# Fitting a minibinder to a phage resistance protein

The binder covers a largely helical surface of an abortive infection bacteriophage resistance protein from Pasteurellaceae. Isoleucine and leucine side chains lie here among charged and polar ones, beside a short loop.

Target sequence, possibly a single domain: MYKLYIFDKKLRLLLLDIIERLEINIRTIIAHEIAKQFNIDENTLRNWLNEINIIRNLSAHHSRVWNKSFTDIAIPDFSNPNLSKFKKANAYFSKVALEQKARSRIFGRIAVLWYLVSQTSKNYHWLDKFGELLKDFPDVPNAKIELMGISDSNLALIYNS

Starting binder, 63 residues with two helices: HSDAGLTPEERTARFDYRIYLLQEILQVQIQLKEAPPGDTERRRRLERRLQQYIDEFQRSFQP

Co-folded model of the target and the binder:
């Protein structure tokens, strides 16, 4: 119980770190090209920005995030011809498969945050820091890493990144 | 960075405002894609509004 509180606190600090990095990166982009820079459509980016704002506010106000349920985050259906042109996003989300449970939990937001920052930062090692945090996930009753929305295949990708 | 010295509440308000501006920018870009190519006056109005939001976004990083 106290171990989960400490884990969640460390998670909130990591979330604030990557969100701050994203904010800095967006400052340097010509704003009228922002969706193009992230290789996604404008409607998807608007949804993602709303979800990121929610996570930032929860993290900054000491609200628990690790097992919180959210409204599903929008992930483009890349089988749609109008969306298949977004090749970088298509390749990323083909590897980081986000099932409905991931999209309704914190990991859906983490995967999106990492995608966005990775499009504009080369030497930022946030995913490694997140992977190290997951290795410290506490062994306590009724606490499972799957409640974050992380699948076994997602874990393999994080640890092999 | 211009956010130095802000309280947590002030930083949250700044972040919320920047997100609002980005969402408005994206909405105008959607409207430009939907506008007919020959509707020159609508396109000029949207482009002016887009530039106003972009300028305000950049100003939000100033003290």
């Amino acid at each position: 119980m106290y171990k989960l509180y400490i884990f969640d606190k460390k998670l909130r600090l990591l979330l604030l770190d990557i969100i701050e990095r994203l904010e800095i990166n967006i400052r340097t982009i010509i704003a009228h090209e922002i969706a193009k820079q992230f290789n996604i459509d404008e409607n998807t980016l608007r949804n993602w920005l709303n979800e990121i704002n929610i996570i930032r506010n929860l993290s900054a106000h000491h609200s628990r995030v690790w097992n919180k349920s959210f409204t599903d985050i929008a992930i483009p259906d890349f089988s749609n011809p109008n969306l298949s042109k977004f090749k970088k996003a298509n390749a990323y989300f083909s590897k980081v498969a986000l099932e409905q449970k991931a999209r309704s939990r914190i990991f859906g937001r983490i995967a999106v945050l990492w995608y966005l920052v990775s499009q504009t930062s080369k030497n930022y090692h946030w995913l490694d820091k997140f992977g190290e945090l997951l290795k410290d996930f506490p062994d306590v009753p009724n606490a499972k890493i799957e409640l974050m929305g992380i699948s076994d295949s997602n874990l393999a990708l994080i640890y092999n990144s | 960075h211009s956010d130095a010295g802000l309280t947590p509440e002030e930083r949250t308000a700044r972040f919320d405002y920047r997100i609002y501006l980005l969402q408005e920018i994206l909405q105008v870009q959607i409207q430009l894609k939907e506008a007919p190519p020959g509707d020159t006056e609508r396109r000029r109005r949207l482009e002016r509004r887009l530039q106003q939001y972009i300028d305000e976004f950049q100003r939000s990083f100033q003290p």

All structures and binding outcomes here are computed predictions, not laboratory measurements. Each candidate edits the working design, the best binder so far, and is compared with it.

## Candidate 1: I30->A

What happens when the binder's I30, in the first helix, shrinks to alanine?

Result: A large loss is predicted. I30 rests against target E42 and N43, whereas the alanine candidate yields no reliable pose. The branched side chain probably supplies surface that a methyl group cannot.

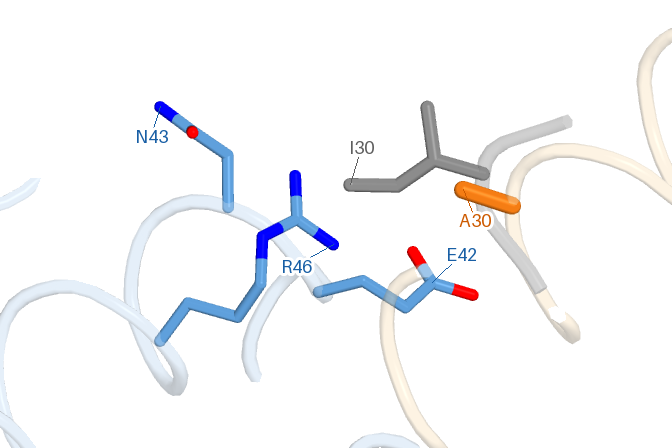
I30->A near target E42, N43 and R46, with the old side chain gray, the new one orange and target residues blue. The close-ups each come from a single predicted structure, whose polar contacts are dashed; the text follows the consensus of the predictions, so the two can differ.

## Candidate 2: L22->A and Q27->I

How does the first helix fare with alanine at 22 and isoleucine at 27?

Result: The pair is predicted to be strongly deleterious. Binder L22 nestles against target I26 and L49, while alanine only grazes L49. At binder position 27, isoleucine leans on target R46 just as glutamine does. Lost hydrophobic packing is a plausible cause, but neither edit is tested alone.

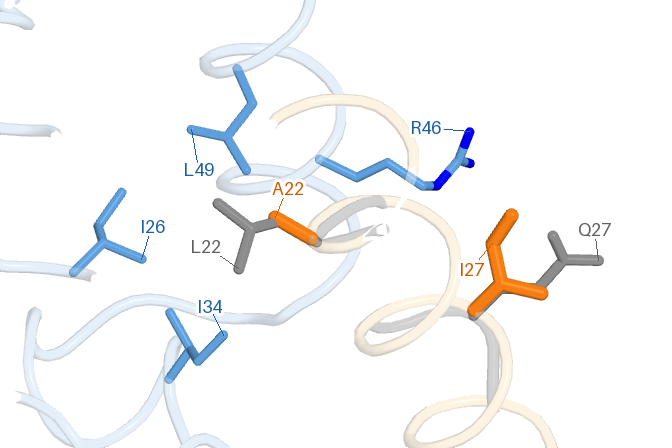
L22->A and Q27->I with target I26, I34, R46 and L49.

## Candidate 3: F15->A

What follows from trimming the binder's F15, also in the first helix, to alanine?

Result: The predicted loss is large. The ring lies across target I19, E23, N53 and R56, and without it the binder cannot be placed with confidence. Even polar side chains have carbon stems that a ring can cover, and alanine presumably leaves them bare.

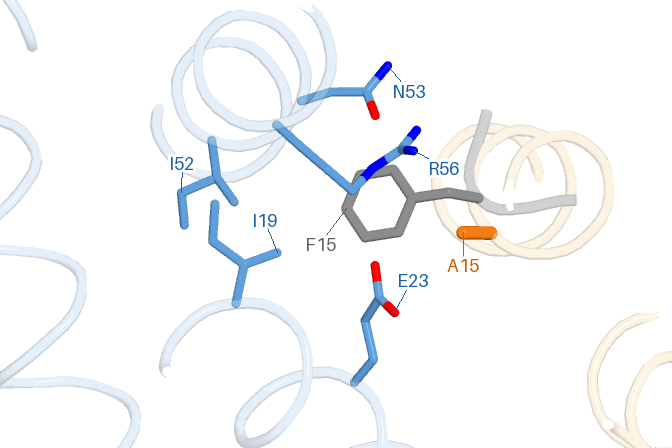
F15->A with target I19, E23, I52, N53 and R56.

## Candidate 4: Q23->K and Q27->D

What do opposite charges do in place of two glutamines a helical turn apart?

Result: The pair is predicted to be beneficial, and both edits enter the working design. Binder Q23 hydrogen bonds to the backbone of target R46 and touches L49. Lysine instead hydrogen bonds to target N50 and lies along R46, despite their like charges. Binder D27 keeps glutamine's contact with R46 and adds a salt bridge. That bridge may offset the repulsion, though credit belongs to the pair.

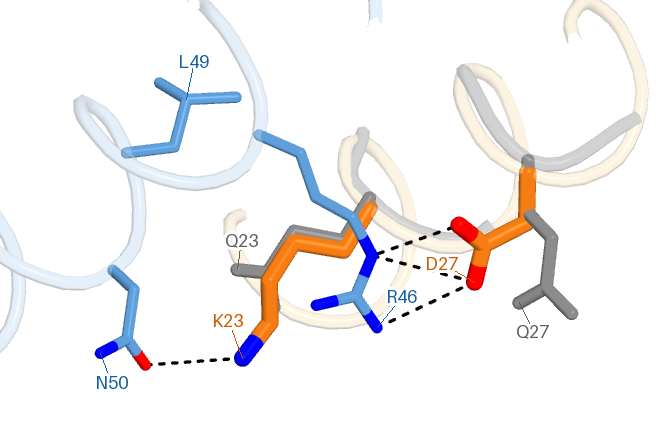
Q23->K and Q27->D with target R46, L49 and N50.

## Candidate 5: R18->L

How does leucine compare with the binder's R18 in the first helix?

Result: The edit brings a large predicted loss. R18 forms a salt bridge with target E23, which leucine can touch but cannot pair with. Binder F61 also leaves E23. A new bridge from binder D3 to target R27 does not appear to compensate.

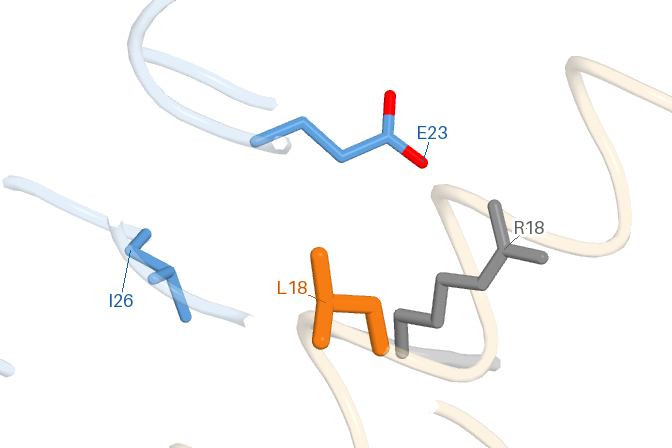
R18->L with target E23 and I26.

## Candidate 6: S2->L

What does leucine do at position 2, in the binder's N-terminal loop?

Result: This is a predicted gain, and L2 is carried forward. Serine makes no consistent contact with the target. Leucine settles against target E20 and E23, with a backbone hydrogen bond to E20. The larger side chain may help moor a loose end.

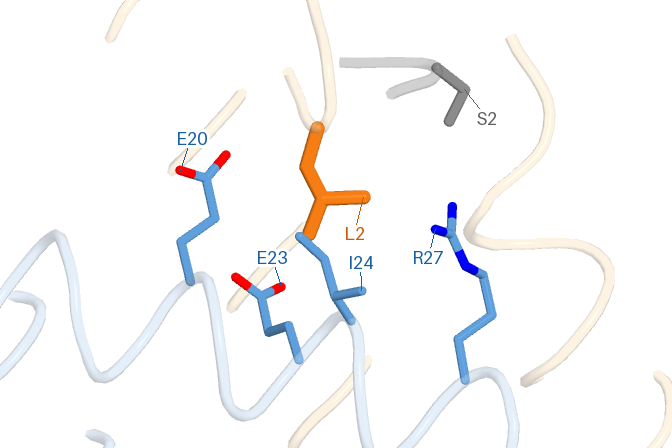
S2->L in the superposed designs, with target E20, E23, I24 and R27.

## Candidate 7: R18->S and L22->I

What is the effect of serine at 18 together with isoleucine at 22?

Result: The combination is predicted to be highly deleterious. Binder S18 only brushes target E23, giving up the salt bridge. Binder I22 retains leucine's contacts with target I26 and L49 and adds I34, while binder L2 loses its hydrogen bond to target E20. The missing bridge fits the outcome of R18->L, but isoleucine may contribute too.

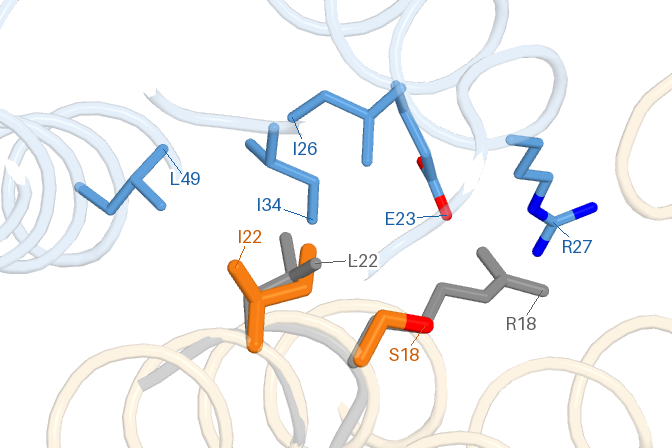
R18->S and L22->I with target E23, I26, R27, I34 and L49.

## Candidate 8: K33->W and F61->W

How does the binder fare with a tryptophan in each helix?

Result: A large loss is predicted, with no dependable pose. In the working design, binder K33 forms a salt bridge with target E42, and binder F61 rests on target R27. Either the missing charge or the added bulk could be responsible.

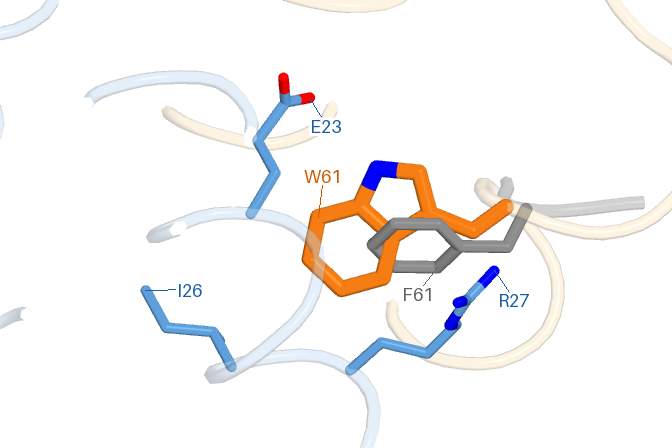
F61->W in the superposed designs, with target E23, I26 and R27.

## Candidate 9: Q29->R

What happens when arginine replaces the binder's Q29, facing the target's loop?

Result: The edit is predicted to be beneficial and joins the working design. Arginine preserves the hydrogen bond to the backbone of target H32 and also reaches E33. Its length and positive charge plausibly suit this acidic neighbor, although no salt bridge is modelled. In the second helix, binder I54 and F57 gain contacts with target I30 and R27, respectively.

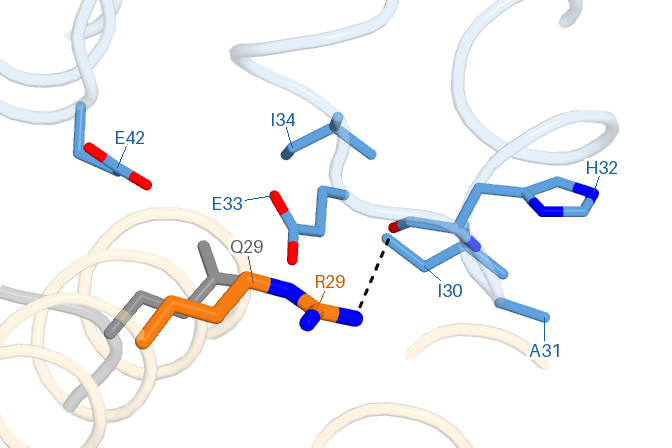
Q29->R with target I30, A31, H32, E33, I34 and E42.

## Candidate 10: K23->V and R29->Y

What do valine at 23 and tyrosine at 29 do to the first helix's interface?

Result: Together they give a large predicted loss and an uncertain pose. Valine cannot reproduce the hydrogen bond from binder K23 to target N50, and tyrosine may not match the fit of binder R29 against target H32 and E33. Their separate effects are unknown.

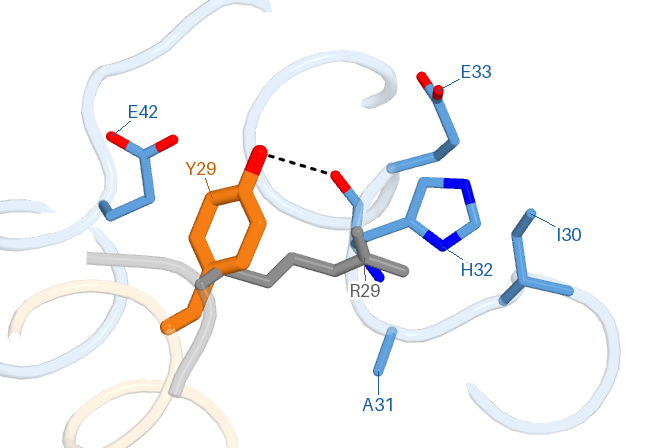
R29->Y with target I30, A31, H32, E33 and E42.

## Candidate 11: F15->K

How does lysine serve at binder position 15?

Result: It is predicted to be strongly deleterious. No trustworthy pose emerges to replace the ring's contacts with target I19, E23, N53 and R56. Lysine could in principle pair with E23, but it lacks a flat face and might repel R56.

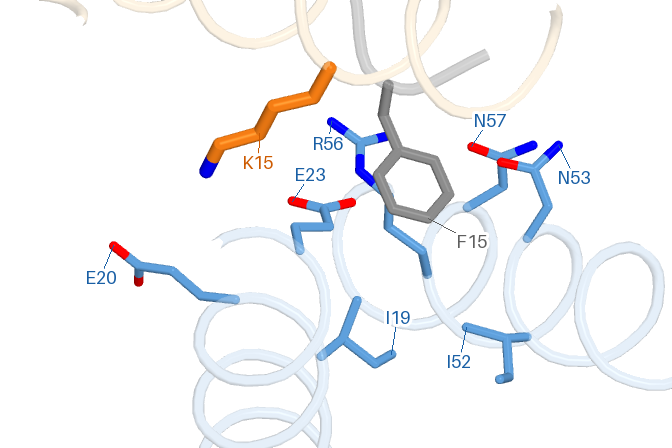
F15->K with target I19, E20, E23, I52, N53, R56 and N57.

## Candidate 12: L26->F

What comes of enlarging the binder's L26, midway along the interface, to phenylalanine?

Result: A large predicted loss follows. The ring keeps leucine's contacts with target I34, E42, L45 and R46 and adds L49. Elsewhere, binder R11 and R29 gain salt bridges, but binder T12 loses its hydrogen bond to target H61, and binder D27 no longer lies snugly against target R46. The extra bulk may shift the helix, though the contacts do not clearly explain so large a loss.

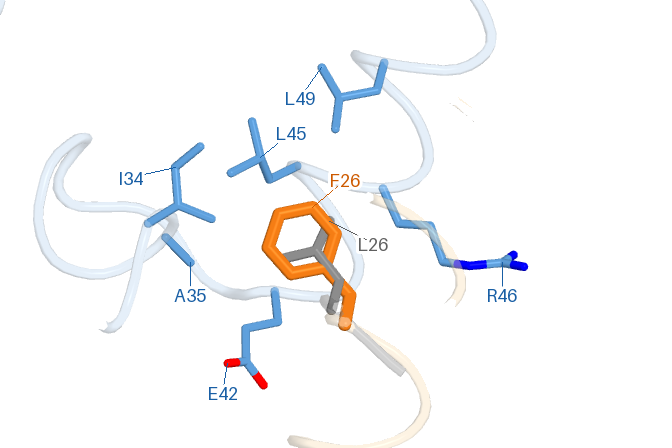
L26->F with target I34, A35, E42, L45, R46 and L49.

## Candidate 13: F15->L

How does leucine, another hydrophobic residue, compare with the binder's F15?

Result: The predicted loss is large, and the pose is unresolved. Hydrophobicity alone seems insufficient: spanning target I19, E23, N53 and R56 probably takes the ring's size and shape.

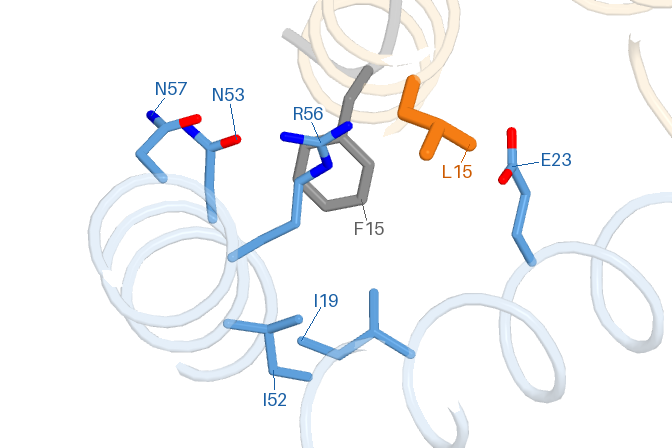
F15->L with target I19, E23, I52, N53, R56 and N57.

## Candidate 14: F61->D

What does aspartate do at position 61, near the end of the binder's second helix?

Result: It is predicted to be highly deleterious. F61 touches target E23 and R27, whereas aspartate forms a salt bridge with R27 but leaves E23. Binder L2 also loses its hold on target E20. An exposed ion pair may be a poor trade for aromatic packing.

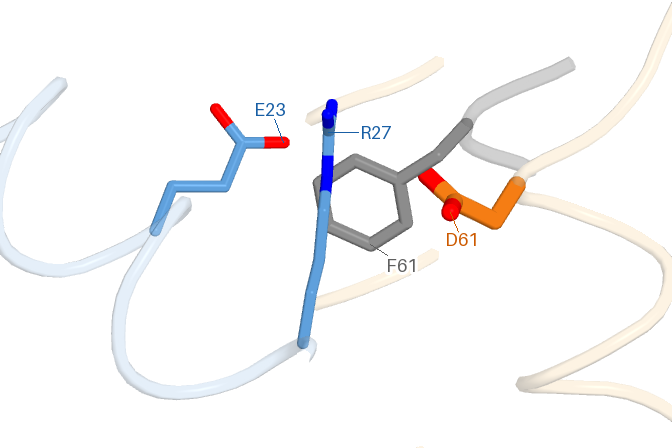
F61->D with target E23 and R27.

## Candidate 15: R11->Q

What happens when the binder's R11, early in the first helix, becomes glutamine?

Result: The edit is predicted to be neutral, so the working design keeps R11. Both side chains only skim target R56, which suggests that this position contributes little.

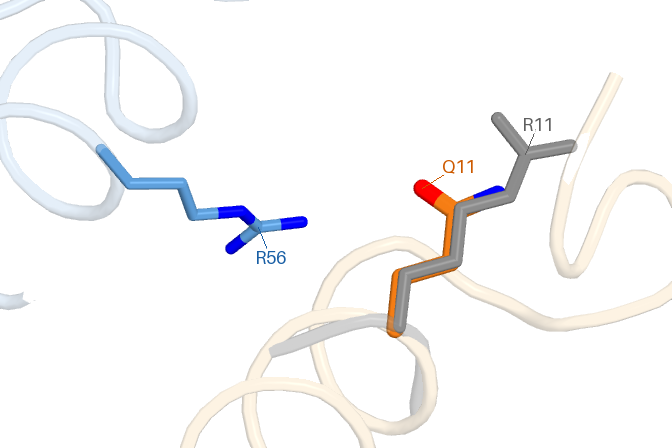
R11->Q with target R56.

## Candidate 16: F15->Q

How does glutamine fare at binder position 15?

Result: A large loss is predicted, with no credible pose. An amide could hydrogen bond to target N53 or R56, but like alanine, lysine and leucine, it apparently cannot replace the ring's broad contact.

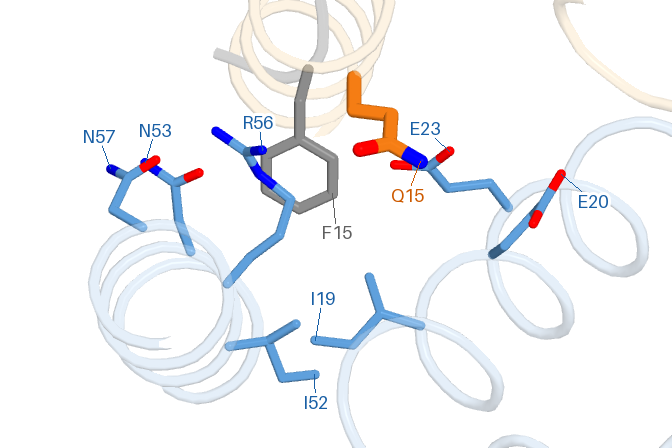
F15->Q with target I19, E20, E23, I52, N53, R56 and N57.

## The final design

The best design is candidate 9, which carries S2->L, Q23->K, Q27->D and Q29->R. It shows a large predicted gain over the start, with a confidently modelled interface.

Final sequence: HLDAGLTPEERTARFDYRIYLLKEILDVRIQLKEAPPGDTERRRRLERRLQQYIDEFQRSFQP

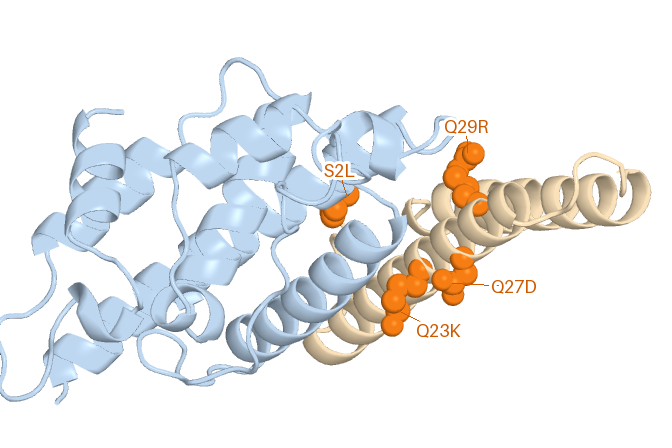
The whole final complex, with the target pale blue, the binder pale orange and side chains that differ from the start as orange spheres.

## What this target wants from a binder

The predictions favor a first helix with closely fitted hydrophobic side chains: phenylalanine at 15 across target I19, E23, N53 and R56, leucine at 26 against target I34 and L45, and isoleucine at 30 against target E42. Binder L22 covers target I26 and L49, though it is only edited in pairs. At the edge, binder L2 and F61 are favored around target E20, E23 and R27.

The predictions also favor matched charges and hydrogen bonds: binder R18 with target E23, binder K23 and D27 together at target N50 and R46, and binder R29 at the H32 and E33 loop of the target. Binder K33 pairs with target E42, but its own contribution is not isolated.

They disfavor removing the ring at binder position 15, shrinking 30, enlarging 26, losing the charge at 18 and exchanging the ring at 61 for an acid. An added contact or salt bridge is not enough for a predicted gain, so each edit needs weighing against what it displaces.